Engineer: The target is a barstar family protein from Pinirhizobacter, possibly a single domain of it. The site sets a strongly acidic helix beside strands bearing nonpolar side chains. How does a binder cope with both?

Target: MNIPLEDFDLRDTTQSGTYVVDPTDMDRLAADGAAARLHIARVDLAQCRDKACLLKRLSGALGFDPASGSNWDNLQSQLHDLGWLDGDGYVVLLDHSDEIQGAAEDDLDDALDIFDEAGEFWRSRKVPFWTFMAMSTSRVSVA

Starting design, an 83-residue minibinder: SPRFEELSEEDKEFVRKMDRTIRIGRKLDLSEENKKLLKTIRRFKIYHPPSPNFEELLEEFREEYKKEVEELLKVVEEKEAAQ

Predicted complex (target, then binder):
Amino acid sequence: MNIPLEDFDLRDTTQSGTYVVDPTDMDRLAADGAAARLHIARVDLAQCRDKACLLKRLSGALGFDPASGSNWDNLQSQLHDLGWLDGDGYVVLLDHSDEIQGAAEDDLDDALDIFDEAGEFWRSRKVPFWTFMAMSTSRVSVA
Amino acid sequence: SPRFEELSEEDKEFVRKMDRTIRIGRKLDLSEENKKLLKTIRRFKIYHPPSPNFEELLEEFREEYKKEVEELLKVVEEKEAAQ
């Protein structure tokens, strides 16, 4: 049956990064992040099936200017300049990711890599930056 | 992390190699074959967070990919040094 999710201390920047978690943990992670005074950005990816939709949903949830070009380079740059958001760090929650994983797996992997790079950027500055993606308990194939 | 410190020294070294390969390789122009391998390493890291069975999953991944990870690490280190 289910194995308990490891308790993350969301203030501990030595472990901040990008993780896949069970969907049932998302509300708890949001509550823990708020209790730790981190900014919570919740991204709903339901019915999202391609790169353009993914970039639009990410930008919308993080409050990025929709007139800015939607591409990976702009996303990466914007994730380095988040000081205008309230909070002592950041938690990005990617909800309902199963469909886009099936429909645009490579684009989702590219986005996750960008968020993981952002995690390293902020960790070097002693700021926690977490990305949690909800995925049901199915195992991801290593291909 | 407590899970990392519980690993054997061989497993710890492999985790360090994976982390270094990802960090260096992310910023390089790699062959399609090496991009695919880098993606495989990143997916393992992201899709298998610290968990009660992480050591078993890590040992299975190391048994399958150790040689390829070490070869890719050499490639990315050589490319980084050439810059």

Analyst: It has to balance pairing charges against burying surface. At the start, the binder's R26, K39, R42, R43 and K45 form salt bridges with the acidic helix, while its I46 and Y47 lie against the strands. None of these binders has been made or assayed, so all structures and binding effects are predictions.

Engineer: What does K36R do in the binder's second helix?

Analyst: It is predicted to be tolerated, with no real change. Neither lysine nor arginine keeps a steady contact with the target, and the charge is the same. The starting design remains the baseline.

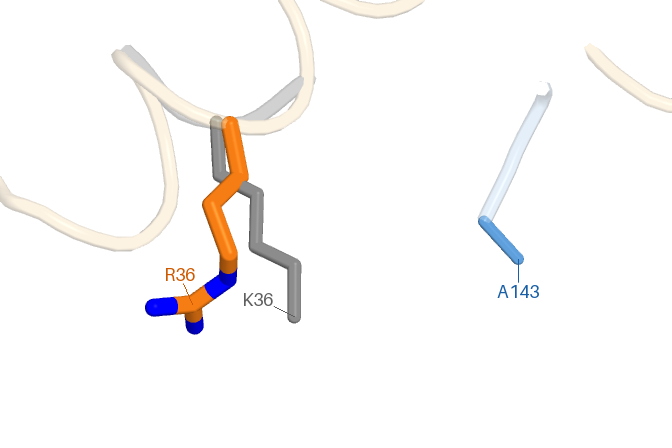
K36R near target A143, with the old side chain in gray, the new one in orange and target residues in blue. These views use one predicted model apiece and draw its polar contacts as dashes; the text goes by what most predictions agree on, which may be fewer bonds.

Engineer: And I46V, further along that helix?

Analyst: The prediction comes out level, so isoleucine stays. Valine keeps the packing on target T18 and the backbone hydrogen bond with V20, but no longer reaches L112. The pose shifts and binder P49 meets target I3, which may offset that loss.

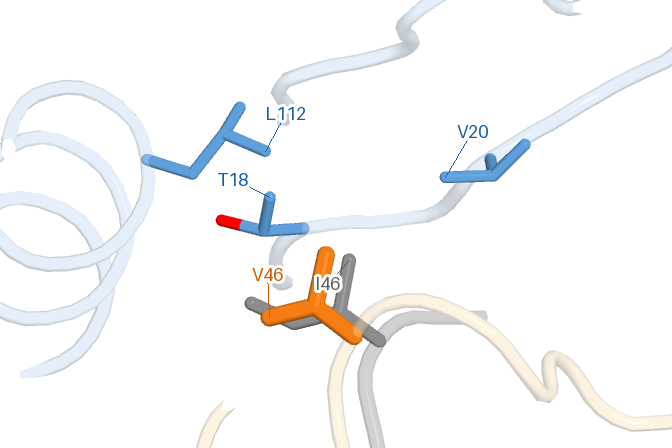
I46V with target T18, V20 and L112.

Engineer: What about R42L, also in the second helix?

Analyst: The modelled interaction gets much stronger, and this becomes the baseline. Arginine packed against target D113 and formed a salt bridge with it, whereas leucine packs on both D113 and D116. Binder R26 also settles against D116, although binder S1 leaves target Q15 and binder R43 loses its bridge to E105. With other basic residues already serving these aspartates, compact packing may be worth more than another charge.

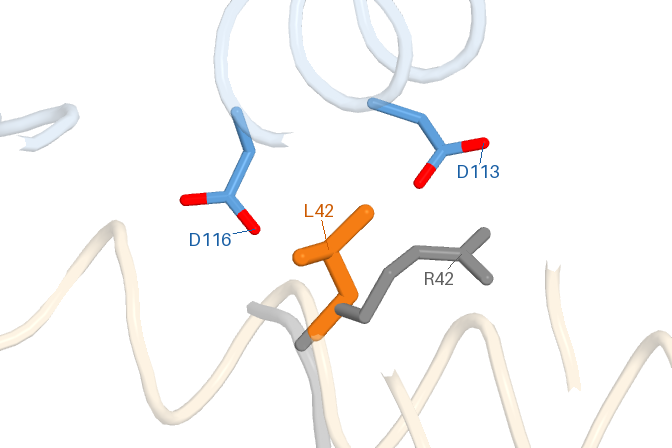
R42L with target D113 and D116.

Engineer: How does R23L fare in the first helix?

Analyst: It is predicted to be severely damaging and is dropped. In the baseline, arginine rests against target E120, but leucine finds no lasting contact. The pose moves, binder R26 stops packing on D116, and binder K39 loses its bridge to D106. The contact with E120 may help seat the binder.

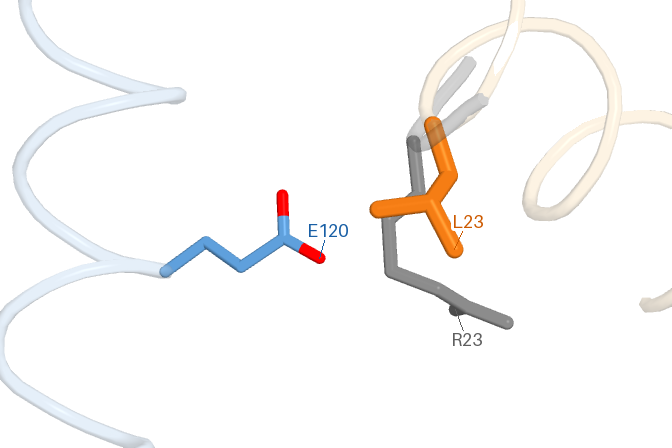
R23L with target E120.

Engineer: What happens with L7V, in the N-terminal loop?

Analyst: The modelled interaction is about as strong as before, and the baseline stands. Leucine only grazes target I3, so little is lost when valine fails to reach it. The pose shifts, bringing binder P50 against target Y19, without a net benefit.

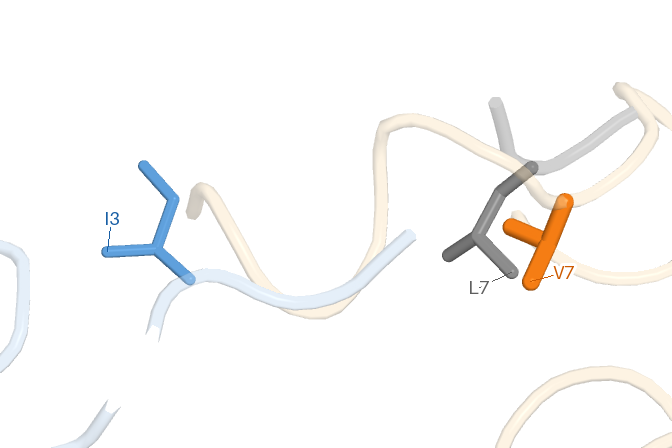
L7V with target I3.

Engineer: And P49G, just after the second helix?

Analyst: That comes out ahead in the prediction and is carried forward. In the baseline, proline only brushes target V20, and glycine has no steady contact. The gains lie elsewhere: binder P50 packs on target Y19, and binder R26 hydrogen-bonds to the backbone of D113. Removing the proline ring plausibly frees the loop to settle better.

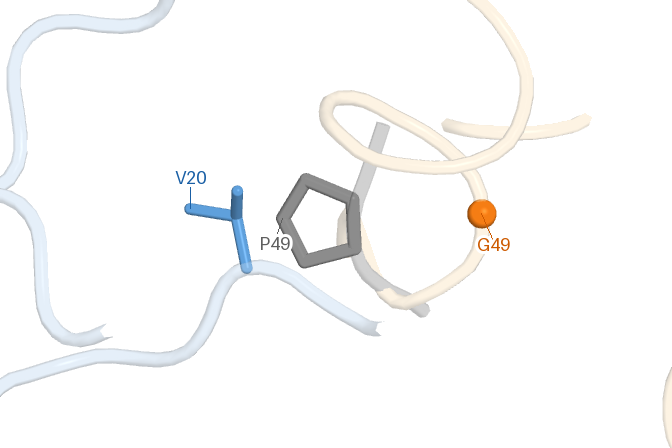
P49G with target V20.

Engineer: What does I46P do?

Analyst: The modelled interaction gets far weaker, so isoleucine is kept. It packs on target T18, Y19 and L112 and makes the backbone hydrogen bond with V20, while the proline design cannot be placed on the target with confidence. Proline lacks an amide hydrogen and distorts helices, so it probably disrupts the backbone pairing that valine preserved.

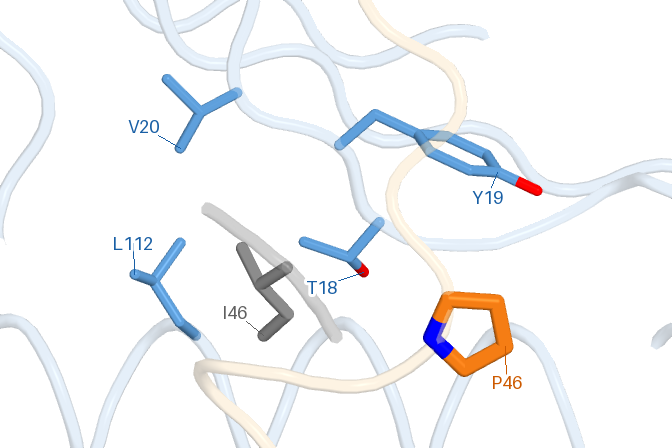
I46P laid onto the earlier design's pose, with target T18, Y19, V20 and L112.

Engineer: How about P50L, in the loop after that helix?

Analyst: It is predicted to be advantageous and joins R42L and P49G in the baseline. Proline packed on target Y19, and leucine holds that contact while also reaching F8. A longer nonpolar side chain probably covers these aromatic rings more fully.

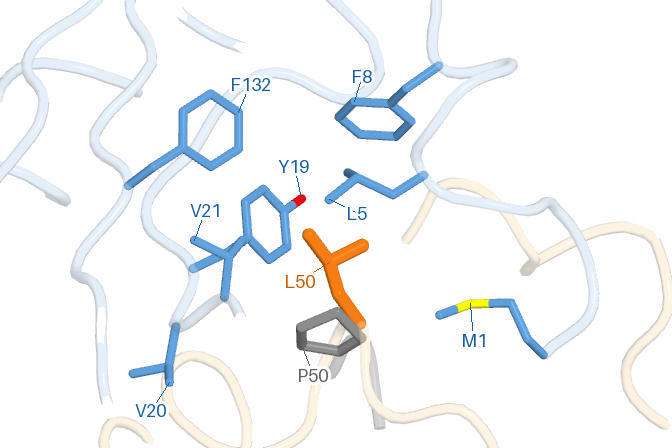
P50L among target M1, L5, F8, Y19, V20, V21 and F132.

Engineer: What comes of T21V in the binder's first helix?

Analyst: It is neutral in the prediction and is not adopted. Neither of these similarly shaped side chains steadily touches the target. Binder F61 picks up packing on target V142, to no evident advantage.

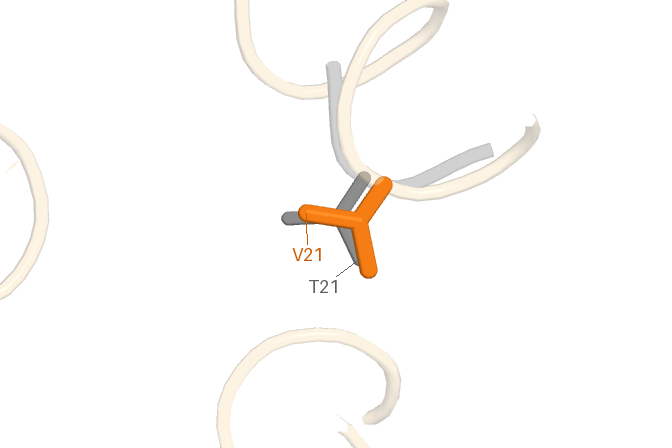
T21V, with no target residue close enough to be drawn.

Engineer: And H48T, at the end of the second helix?

Analyst: The design comes out neither ahead nor behind in the prediction, and histidine stays. Its ring packs on target V142, which threonine hardly reaches. That contact, near the target's C-terminus, seems to contribute little.

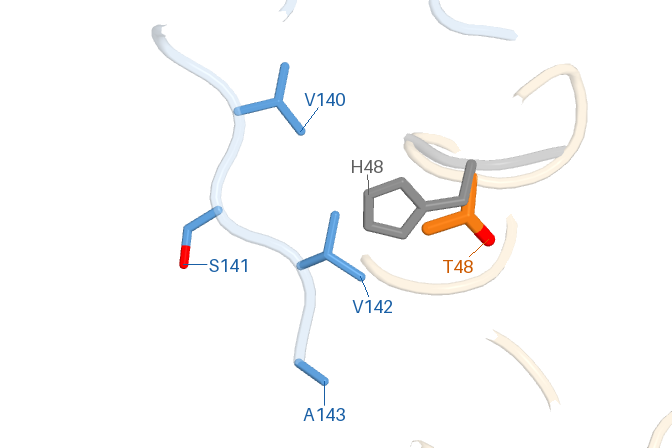
H48T with target V140, S141, V142 and A143.

Engineer: What does R23Y do?

Analyst: Tyrosine is predicted to be tolerated, though with no gain, so the baseline keeps arginine. Both pack on target E120, which leucine failed to do. This suggests that the position needs reach, and perhaps a flat, polar end, more than a positive charge.

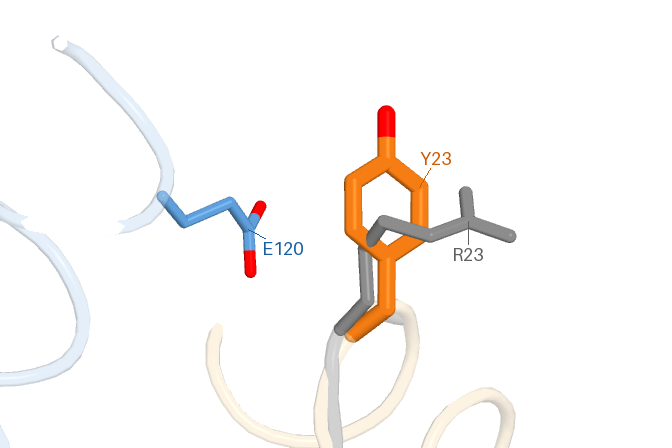
R23Y with target E120.

Engineer: How does R43Q turn out, in the second helix?

Analyst: The modelled interaction is essentially unchanged, and arginine is retained. In this baseline it bridges target E105 and D109 and packs on D109. Glutamine hydrogen-bonds to D109 instead, and binder Y47 begins to do so too. Meanwhile, binder R26 loses its packing on D116, K39 its bridge to D106, and I46 its contact with Y19. The new hydrogen bonds may compensate.

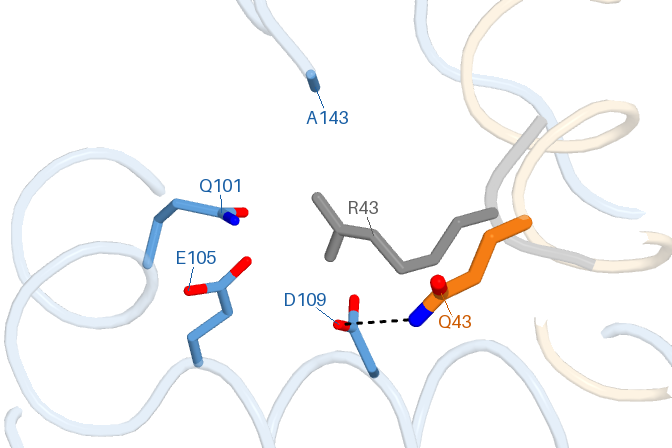
R43Q with target Q101, E105, D109 and A143.

Engineer: What about R26I in the first helix?

Analyst: It falls far behind in the prediction and is discarded. Arginine forms salt bridges with target D113, D116 and E120, hydrogen-bonds to the backbone of D113, and packs on D116 and E117. Isoleucine keeps only the packing on E117. Binder K39 switches from D106 to D113 and binder Y47 hydrogen-bonds to Q101, but these evidently cannot replace a positive group amid the clustered acids.

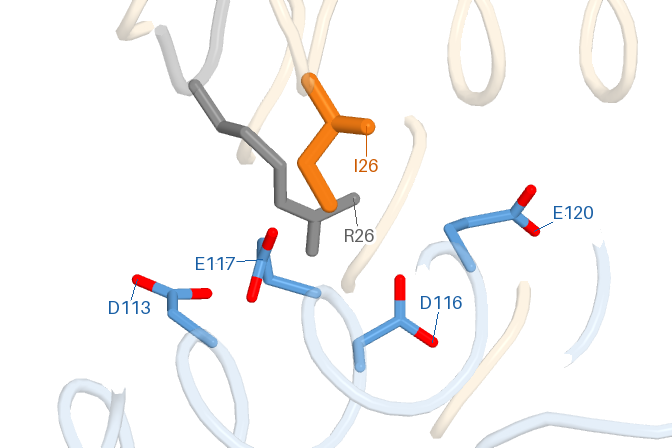
R26I with target D113, D116, E117 and E120.

Engineer: And R43F?

Analyst: It is predicted to be tolerated, about even with the baseline, which stands. Phenylalanine gives up the salt bridges but still packs on target D109. Binder Y47 again hydrogen-bonds to D109, K39 moves from D106 to D110, and I46 loses Y19. Taken with glutamine, this suggests that charge is optional at position 43, perhaps because neighbors can take up the polar contacts.

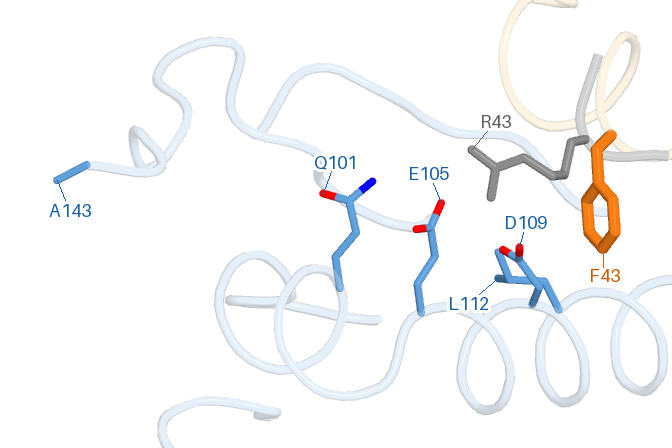
R43F with target Q101, E105, D109, L112 and A143.

Engineer: What does P2E do at the binder's N-terminus?

Analyst: It makes no appreciable difference to the prediction and is left out. Proline just skims target I3, and glutamate has no steady partner. The added negative charge presumably sits too far from the acidic helix to matter.

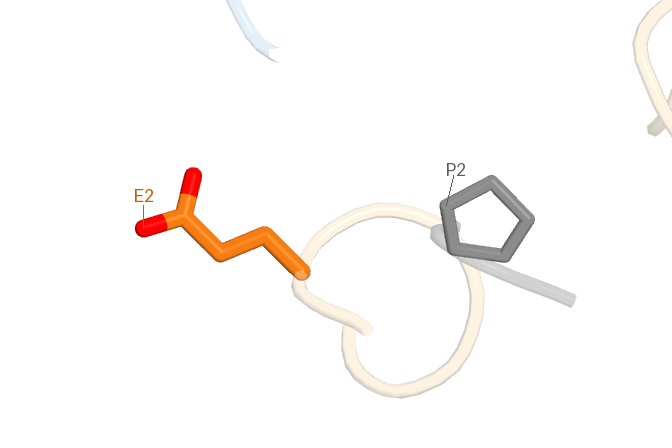
P2E, with the old binder laid onto the new pose and no target residue close enough to be drawn.

Engineer: And H48S?

Analyst: The modelled interaction holds steady, so the baseline is unchanged. Serine loses histidine's contact with target V142 altogether, which supports the inference from threonine that this packing is dispensable.

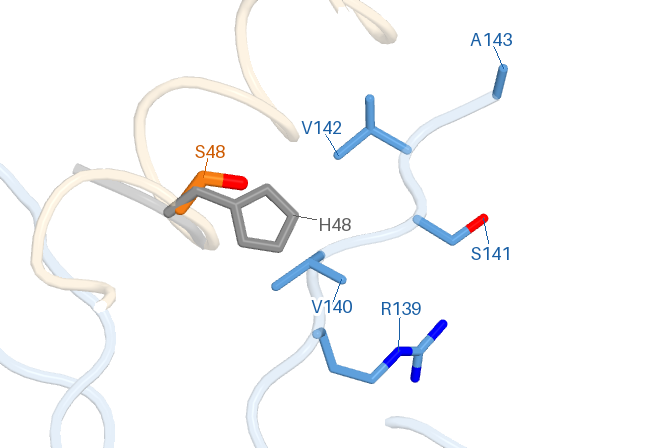
H48S with target R139, V140, S141, V142 and A143.

Engineer: Which design is best overall?

Analyst: The one carrying R42L, P49G and P50L. It comes out far ahead of the start in the prediction, and its interface is modelled with confidence.

Final design: SPRFEELSEEDKEFVRKMDRTIRIGRKLDLSEENKKLLKTILRFKIYHGLSPNFEELLEEFREEYKKEVEELLKVVEEKEAAQ

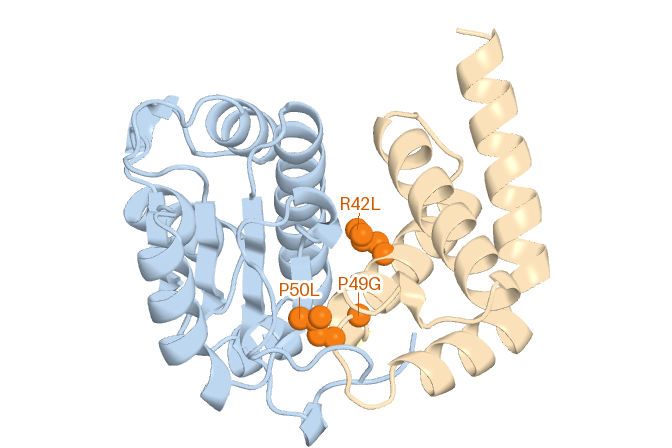
The final complex, with the target in pale blue, the binder in pale orange and the side chains that differ from the start as orange spheres.

Engineer: So what does this target want from a binder?

Analyst: Along the acidic helix, the predictions favor selectively placed charge. They favor arginine at binder position 26, among target D113, D116 and E120, but leucine at 42, packed against D113 and D116. Position 23 does best with a side chain that reaches E120, either arginine or tyrosine. Position 43 is permissive, accepting arginine, glutamine or phenylalanine against D109.

On the strands, they favor isoleucine or valine at binder position 46, with its backbone paired to target V20. Glycine at 49 and leucine at 50, against target F8 and Y19, both improve on proline. Binder Y47 packs on target V20, M133 and V140, and binder K45 bridges to D116, though neither is varied here. The substitutions tried at binder positions 2, 7, 21, 36 and 48 matter little.

The predictions argue against proline at 46, and against shorter aliphatic side chains at 23 or 26 that give up the hold on the acidic helix.